The target was the PTS glucose transporter subunit IIA from Ancrocorticia populi.

Target sequence: MRNPPAREILNLGVFQSGEVMALTDKNNDPQAGEPANTIEVASPLAGKVIPLAEIPDGDFSSGGLGAGVGIDPTSRTVVAPDDGEVLLAFPTGHGVGLRLDSGVELLIHVGIDTINMQGKGFTIAVAQGERVSAGQTLITFDTQAIVGAGFSPITPITITNQAQFVGVEQAAAGEVAQGEGLLRVTPRA

Starting minibinder sequence: EEIDIRKAVLLLKKFGIDITEDEIKKMFKKTKTKSEYDYENKNGYKYILIFEKDPDGIHKLLIEIK

Predicted structure:
Amino acid sequence: MRNPPAREILNLGVFQSGEVMALTDKNNDPQAGEPANTIEVASPLAGKVIPLAEIPDGDFSSGGLGAGVGIDPTSRTVVAPDDGEVLLAFPTGHGVGLRLDSGVELLIHVGIDTINMQGKGFTIAVAQGERVSAGQTLITFDTQAIVGAGFSPITPITITNQAQFVGVEQAAAGEVAQGEGLLRVTPRA
Amino acid sequence: EEIDIRKAVLLLKKFGIDITEDEIKKMFKKTKTKSEYDYENKNGYKYILIFEKDPDGIHKLLIEIK
Repeated sequence: MRNPPAREILNLGVFQSGEVMALTDKNNDPQAGEPANTIEVASPLAGKVIPLAEIPDGDFSSGGLGAGVGIDPTSRTVVAPDDGEVLLAFPTGHGVGLRLDSGVELLIHVGIDTINMQGKGFTIAVAQGERVSAGQTLITFDTQAIVGAGFSPITPITITNQAQFVGVEQAAAGEVAQGEGLLRVTPRA
Repeated sequence: EEIDIRKAVLLLKKFGIDITEDEIKKMFKKTKTKSEYDYENKNGYKYILIFEKDPDGIHKLLIEIK
């Protein structure tokens, strides 16, 4: 062995689904099973739940970056909803992508157009490839700085690999606490 | 597959990277096993875009933060 690559690499998830091809192309068709138990995705922050269609960013509100919701935050931290791995960590600190151990790939994007803040008001505490535990702080952010710079603090939370699941439902309405069930994901049998 | 490429385009926009579906497809055509390209976004952040083809024909587009 030995030199592992020094670089950490974000997988954007844009390829042919190797899992689907492997399940269907190489072996006998997997037997269709009963619907699996739902996966609950806890909210990574506290605030008012905003329906996906009302997020003030067409790439999110159209569903182009996955099913989910927005949160209008009342807290100043983003925590991991469950045990998982960091798939991407924006160098500006305004967003993070996770692969949760349940198989859900989650994008958490603090605020709208906040890349234009160039890292001001954000501190990211994790790096790509890092394992995280439920409740671990991922991002600390300054809502006043976001609003003061002229941006919305509404934070999209979307499931970027939703095509691998049967459905995604909102599990909370109105206000949600950090760590409270936010989305309910129905896996394929 | 085309749906996955479009999602990558949208996600790259959140990194401040403006690359088209056609450009992504062209880069994969040029790639035998692995290609890497330096990219600087509109805000001066530097990335490496990595195009990989597995022996099984599976395509991967990866981003590395410099």

Every structure and every effect on binding described here was predicted by computation, not measured.

The E1Q mutant ranked about level with the starting design. The binder's terminal glutamate had no stable contact, and glutamine only grazed target F15 and Q16, while binder Y47 lost touch with target P91. The starting design remained the current lead.

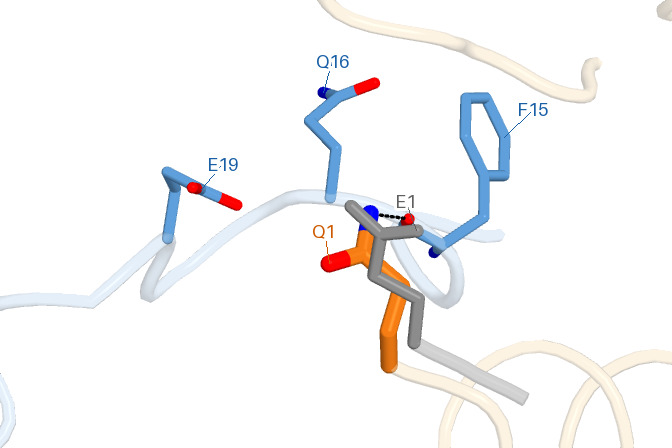
E1Q near target F15, Q16 and E19, with the old side chain in gray, the new one in orange and target residues in blue. These views use one predicted model apiece and draw its polar contacts as dashes; the description keeps to bonds found in a majority of the models.

Y39V was predicted to bind better and became the current lead. Neither tyrosine nor valine at this first-strand position held a contact with the target, and binder K14 lost its contact with target H109. Valine favors β-strands and may have suited the binder's own fold, but the contacts did not explain the gain.

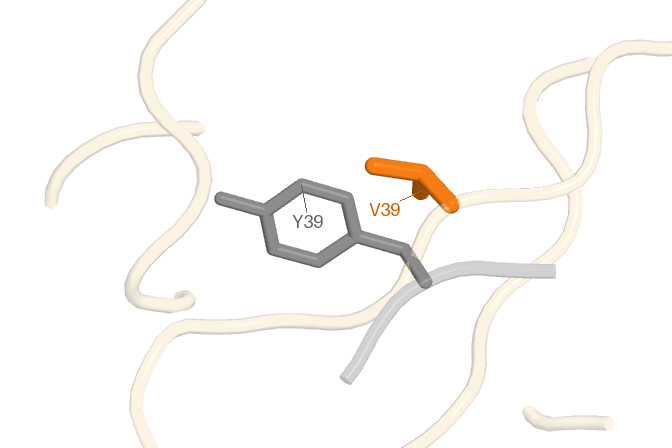
Y39V, with no target residue close enough to be drawn.

I3V made no appreciable difference to the ranking and was not kept. Neither side chain engaged the target from this N-terminal loop, so the missing methyl group apparently mattered little.

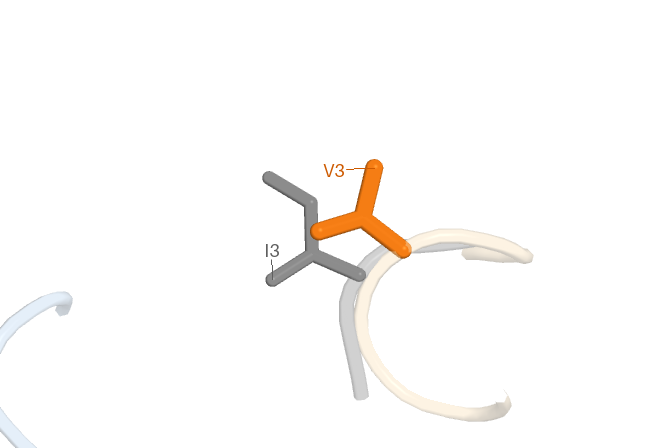
I3V, with no target residue near enough to show.

The N43A mutant ranked lower. The binder's loop asparagine had hydrogen-bonded to the backbone of target I115, whereas alanine only brushed T92, I115 and Q118. Binder K14 regained target H109, but the small side chain may have left this edge of the interface too thinly covered.

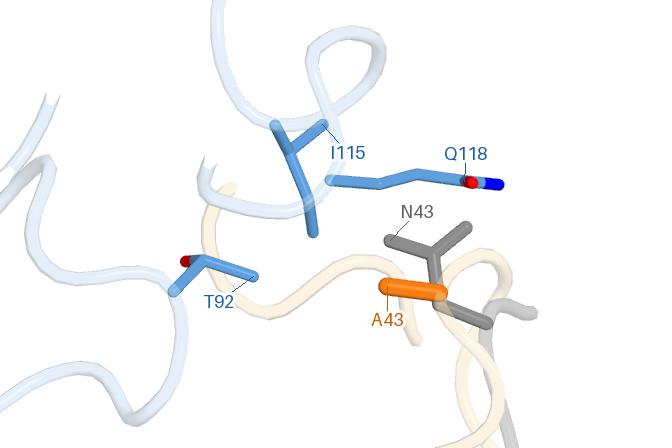
N43A beside target T92, I115 and Q118.

Predicted binding worsened with E1P/E2Q/K14R/I63R. Binder positions 1 and 2 stayed free of the target. In the first helix, R14 kept the lysine's salt bridges to target D57 and D59 and its contacts with F60 and L65, and also reached F90 and H109. On the third strand, R63 lightly touched target I9, N11 and Q128, where isoleucine had made no stable contact. The binder shifted, and the decline could not be assigned to any one substitution.

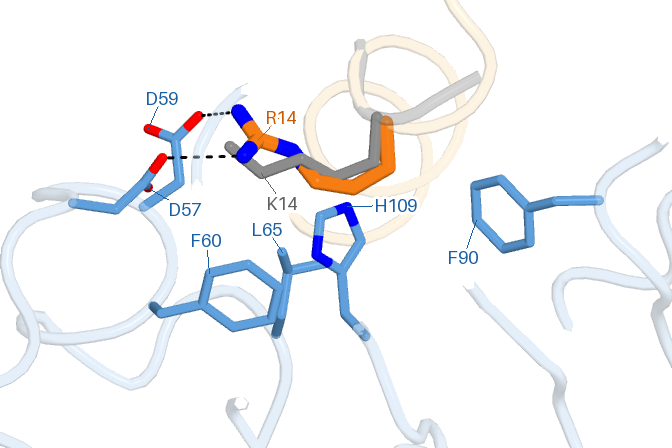
K14R among target D57, D59, F60, L65, F90 and H109.

D4M ranked below the current lead. The binder's loop aspartate had only skimmed target L12; methionine lay against G13 and F15, and binder I58 gained a contact with target Q16. The added contacts did not account for the decline.

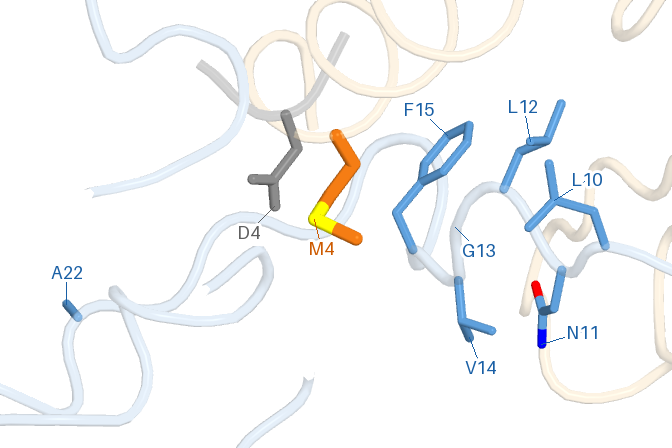
D4M with target L10 to F15 and A22.

The L62E mutant ranked higher and took over as the current lead. Leucine at this third-strand position had no lasting contact in the previous lead, while glutamate rested against target I9. Binder N43 lost its hydrogen bond to target I115. No new salt bridge appeared, so one possible benefit was the replacement of an underused hydrophobic group with one that tolerates water.

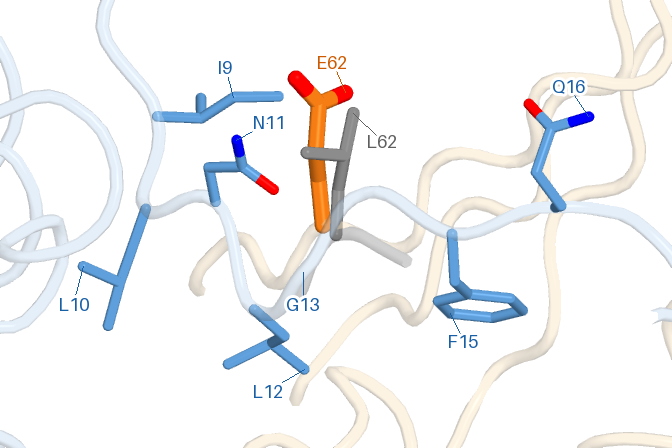
L62E near target I9 to G13, F15 and Q16.

Y47F was predicted to bind worse. Both rings, on the binder's second strand, lay against target P91, but the binder moved once the hydroxyl was gone. New hydrogen bonds joined binder K7 to target Q162 and the backbone of binder I63 to target Q128, and binder E64 met target P5. However, binder L11 left target L65, and binder L12 and L61 both left target L12. Those hydrophobic losses may have outweighed the gains.

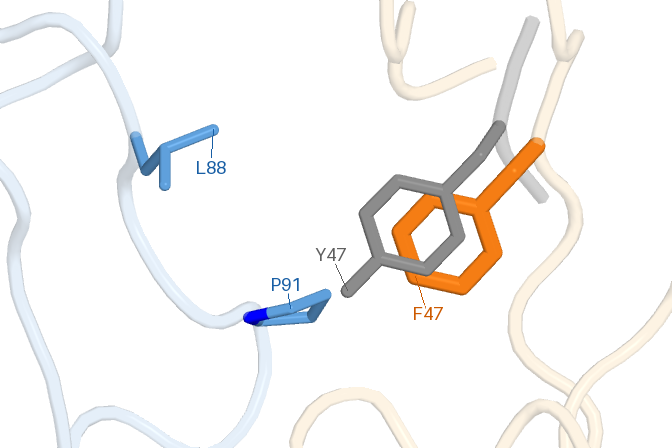
Y47F beside target L88 and P91.

The ranking fell with E52I. This second-strand position had no stable target contact as either glutamate or isoleucine. The binder shifted and its N43 recovered the hydrogen bond to target I115, which left the decline without a clear explanation.

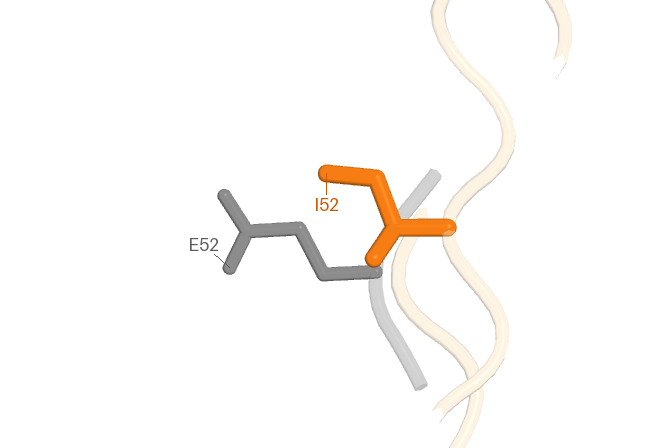
E52I, with no target residue within drawing range.

E2D/I5V/K7I/Y45M was predicted to bind far worse. Binder D2 gained only a glancing contact with target F15, while V5 lost the hold that I5 had on that ring. Binder K7 had hydrogen-bonded to the backbone of target T160; isoleucine, whose side chain cannot do so, merely brushed G64, L65 and T160. Binder Y45 had covered target P91 and T92, but methionine only grazed T92. The binder also moved, its L11 trading target L65 for L107. Weakening several anchors at once probably caused the large drop, although their shares could not be separated.

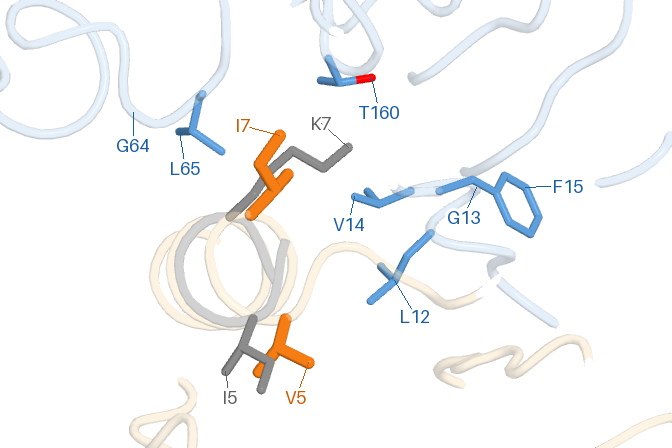
K7I and I5V near target L12 to F15, G64, L65 and T160.

N41W ranked lower than the current lead. Asparagine at this first-strand position had scarcely reached target I115, whereas tryptophan pressed against T92 and I115. The binder shifted, bringing its L11 onto target L10 and its F15 onto target P91. Meanwhile binder K42 lost its hydrogen bond to target N116, and binder L12 and L61 lost target L12. The bulky ring seemed to have won local contact at the expense of the wider fit.

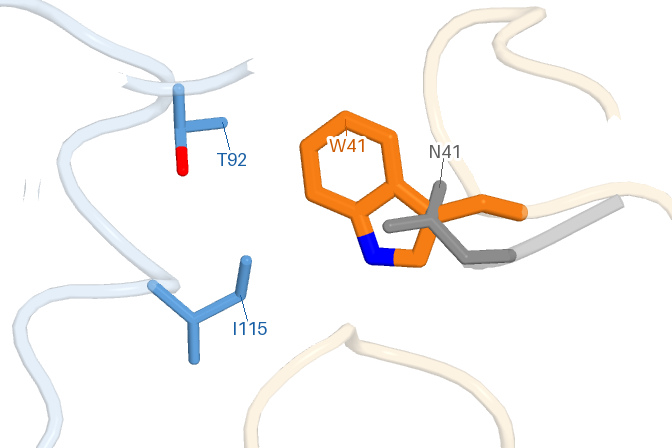
W41 of the N41W mutant with target T92 and I115.

For L61H, the prediction was weaker binding. Binder L61 had lain against target L12 and formed backbone hydrogen bonds with L12 and G13, tying the third strand to a target loop. With histidine, the binder moved and this position lost all stable contact. The more polar ring was probably a poor partner for the target leucine, and the backbone pairing may have depended on that side-chain fit.

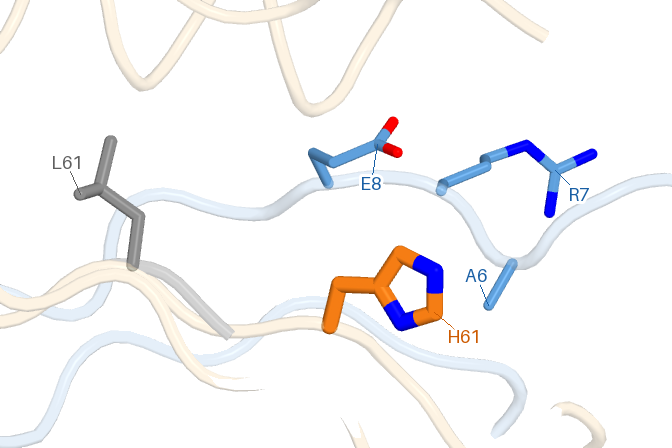
L61H near target A6, R7 and E8, with the old binder laid onto the new pose.

The E2N/F15I/S35A/E52I mutant ranked higher and became the current lead. In the binder's first helix, F15 had contacted target L10, L88 and F90, and the smaller isoleucine kept only F90. Binder N2 brushed target G13, V14 and F15, binder I52 grazed target R7, and A35, like the serine before it, had no stable contact. As the binder settled differently, its K7 met target L65, its L11 exchanged target L65 for L10, and its I63 backbone hydrogen-bonded to target Q128, while its L12 left target L12. The new seating may have brought the gain, but no single substitution could be credited, and E52I alone had ranked lower.

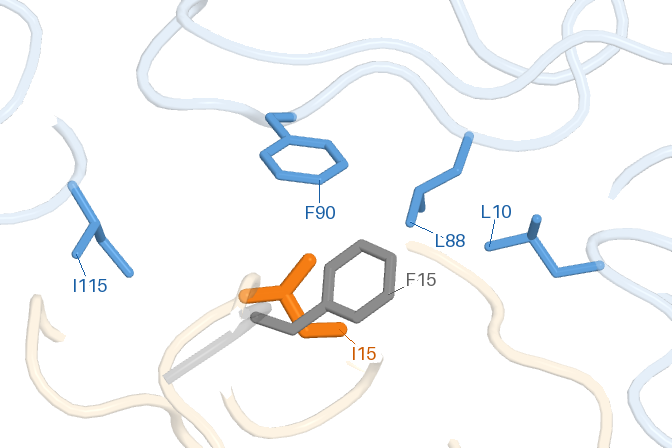
F15I among target L10, L88, F90 and I115.

N43L left predicted binding essentially unchanged and was not carried forward. The binder's hydrogen bond from N43 to the backbone of target I115, present again in the current lead, gave way to a leucine contact with target Q118. Binder E62 also gained target L10 and N11. Set beside N43A, this suggested that the hydrogen bond was replaceable if the side chain was large enough to make another contact.

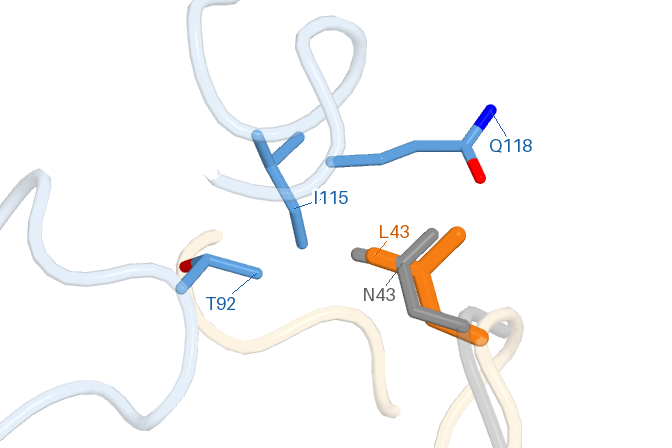
N43L beside target T92, I115 and Q118.

K60G was predicted to bind worse. The binder's third-strand lysine had only lightly touched target N11, and glycine made no stable contact. Farther along, binder I63 gained target L88 while binder I65 lost target A89. Glycine tends to destabilize β-strands, so a looser strand may have mattered more than the lost side-chain contact.

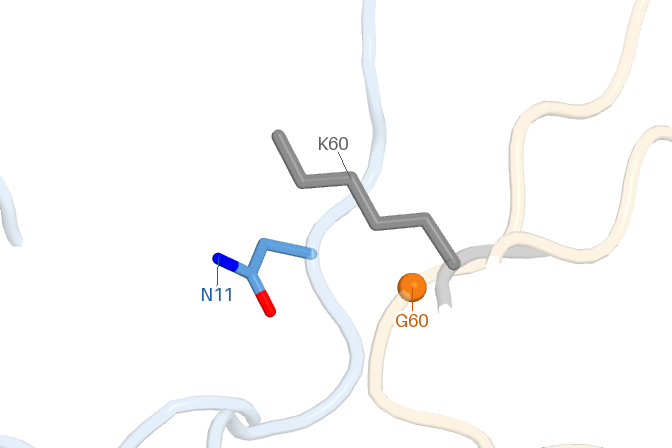
K60G next to target N11.

The best design overall combined E2N/F15I/S35A/Y39V/E52I/L62E. It ranked far higher than the starting design, and its interface was predicted with confidence.

Final sequence: ENIDIRKAVLLLKKIGIDITEDEIKKMFKKTKTKAEYDVENKNGYKYILIFIKDPDGIHKLEIEIK

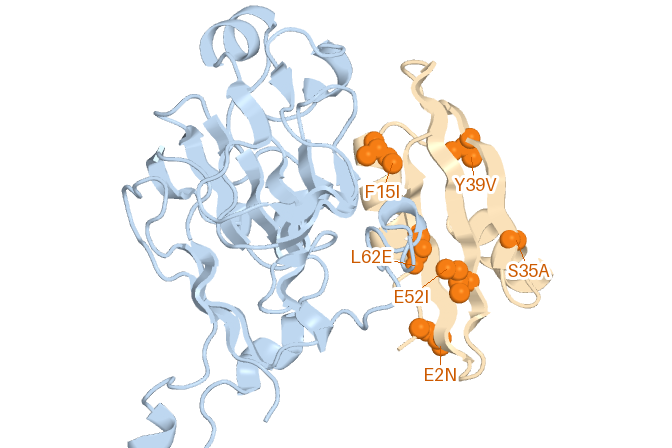
The final complex, with the target in pale blue, the binder in pale orange and the side chains that differ from the start as orange spheres.

Taken together, the predictions favored a binder whose first helix offered both hydrophobic and positively charged side chains. Binder L10, L11 and I15 covered target L65, L10, L12, L107 and F90, while binder K13 and K14 paired with target D59, K14 also bridging to D57. Binder K7 hydrogen-bonded to the backbone of target T160. On the binder's sheet, the favored arrangement placed tyrosines at 45 and 47 over target P91, leucine at 61 against target L12, isoleucine at 65 against target L88, A89 and P91, and glutamate at 64 opposite target R7. At the edge, binder K42 hydrogen-bonded to target N116, and position 43 accepted asparagine or leucine. Several of these residues were never varied alone, so their roles were inferred from the models.

The predictions also favored valine at binder position 39 and glutamate at 62, neither of which had much direct contact. They disfavored methionine at 4, tryptophan at 41, alanine at 43, phenylalanine at 47, glycine at 60 and histidine at 61, and most strongly the mutant that removed I5, K7 and Y45 together. Extra contact at one position was no guarantee of better predicted binding, particularly when contacts elsewhere were lost.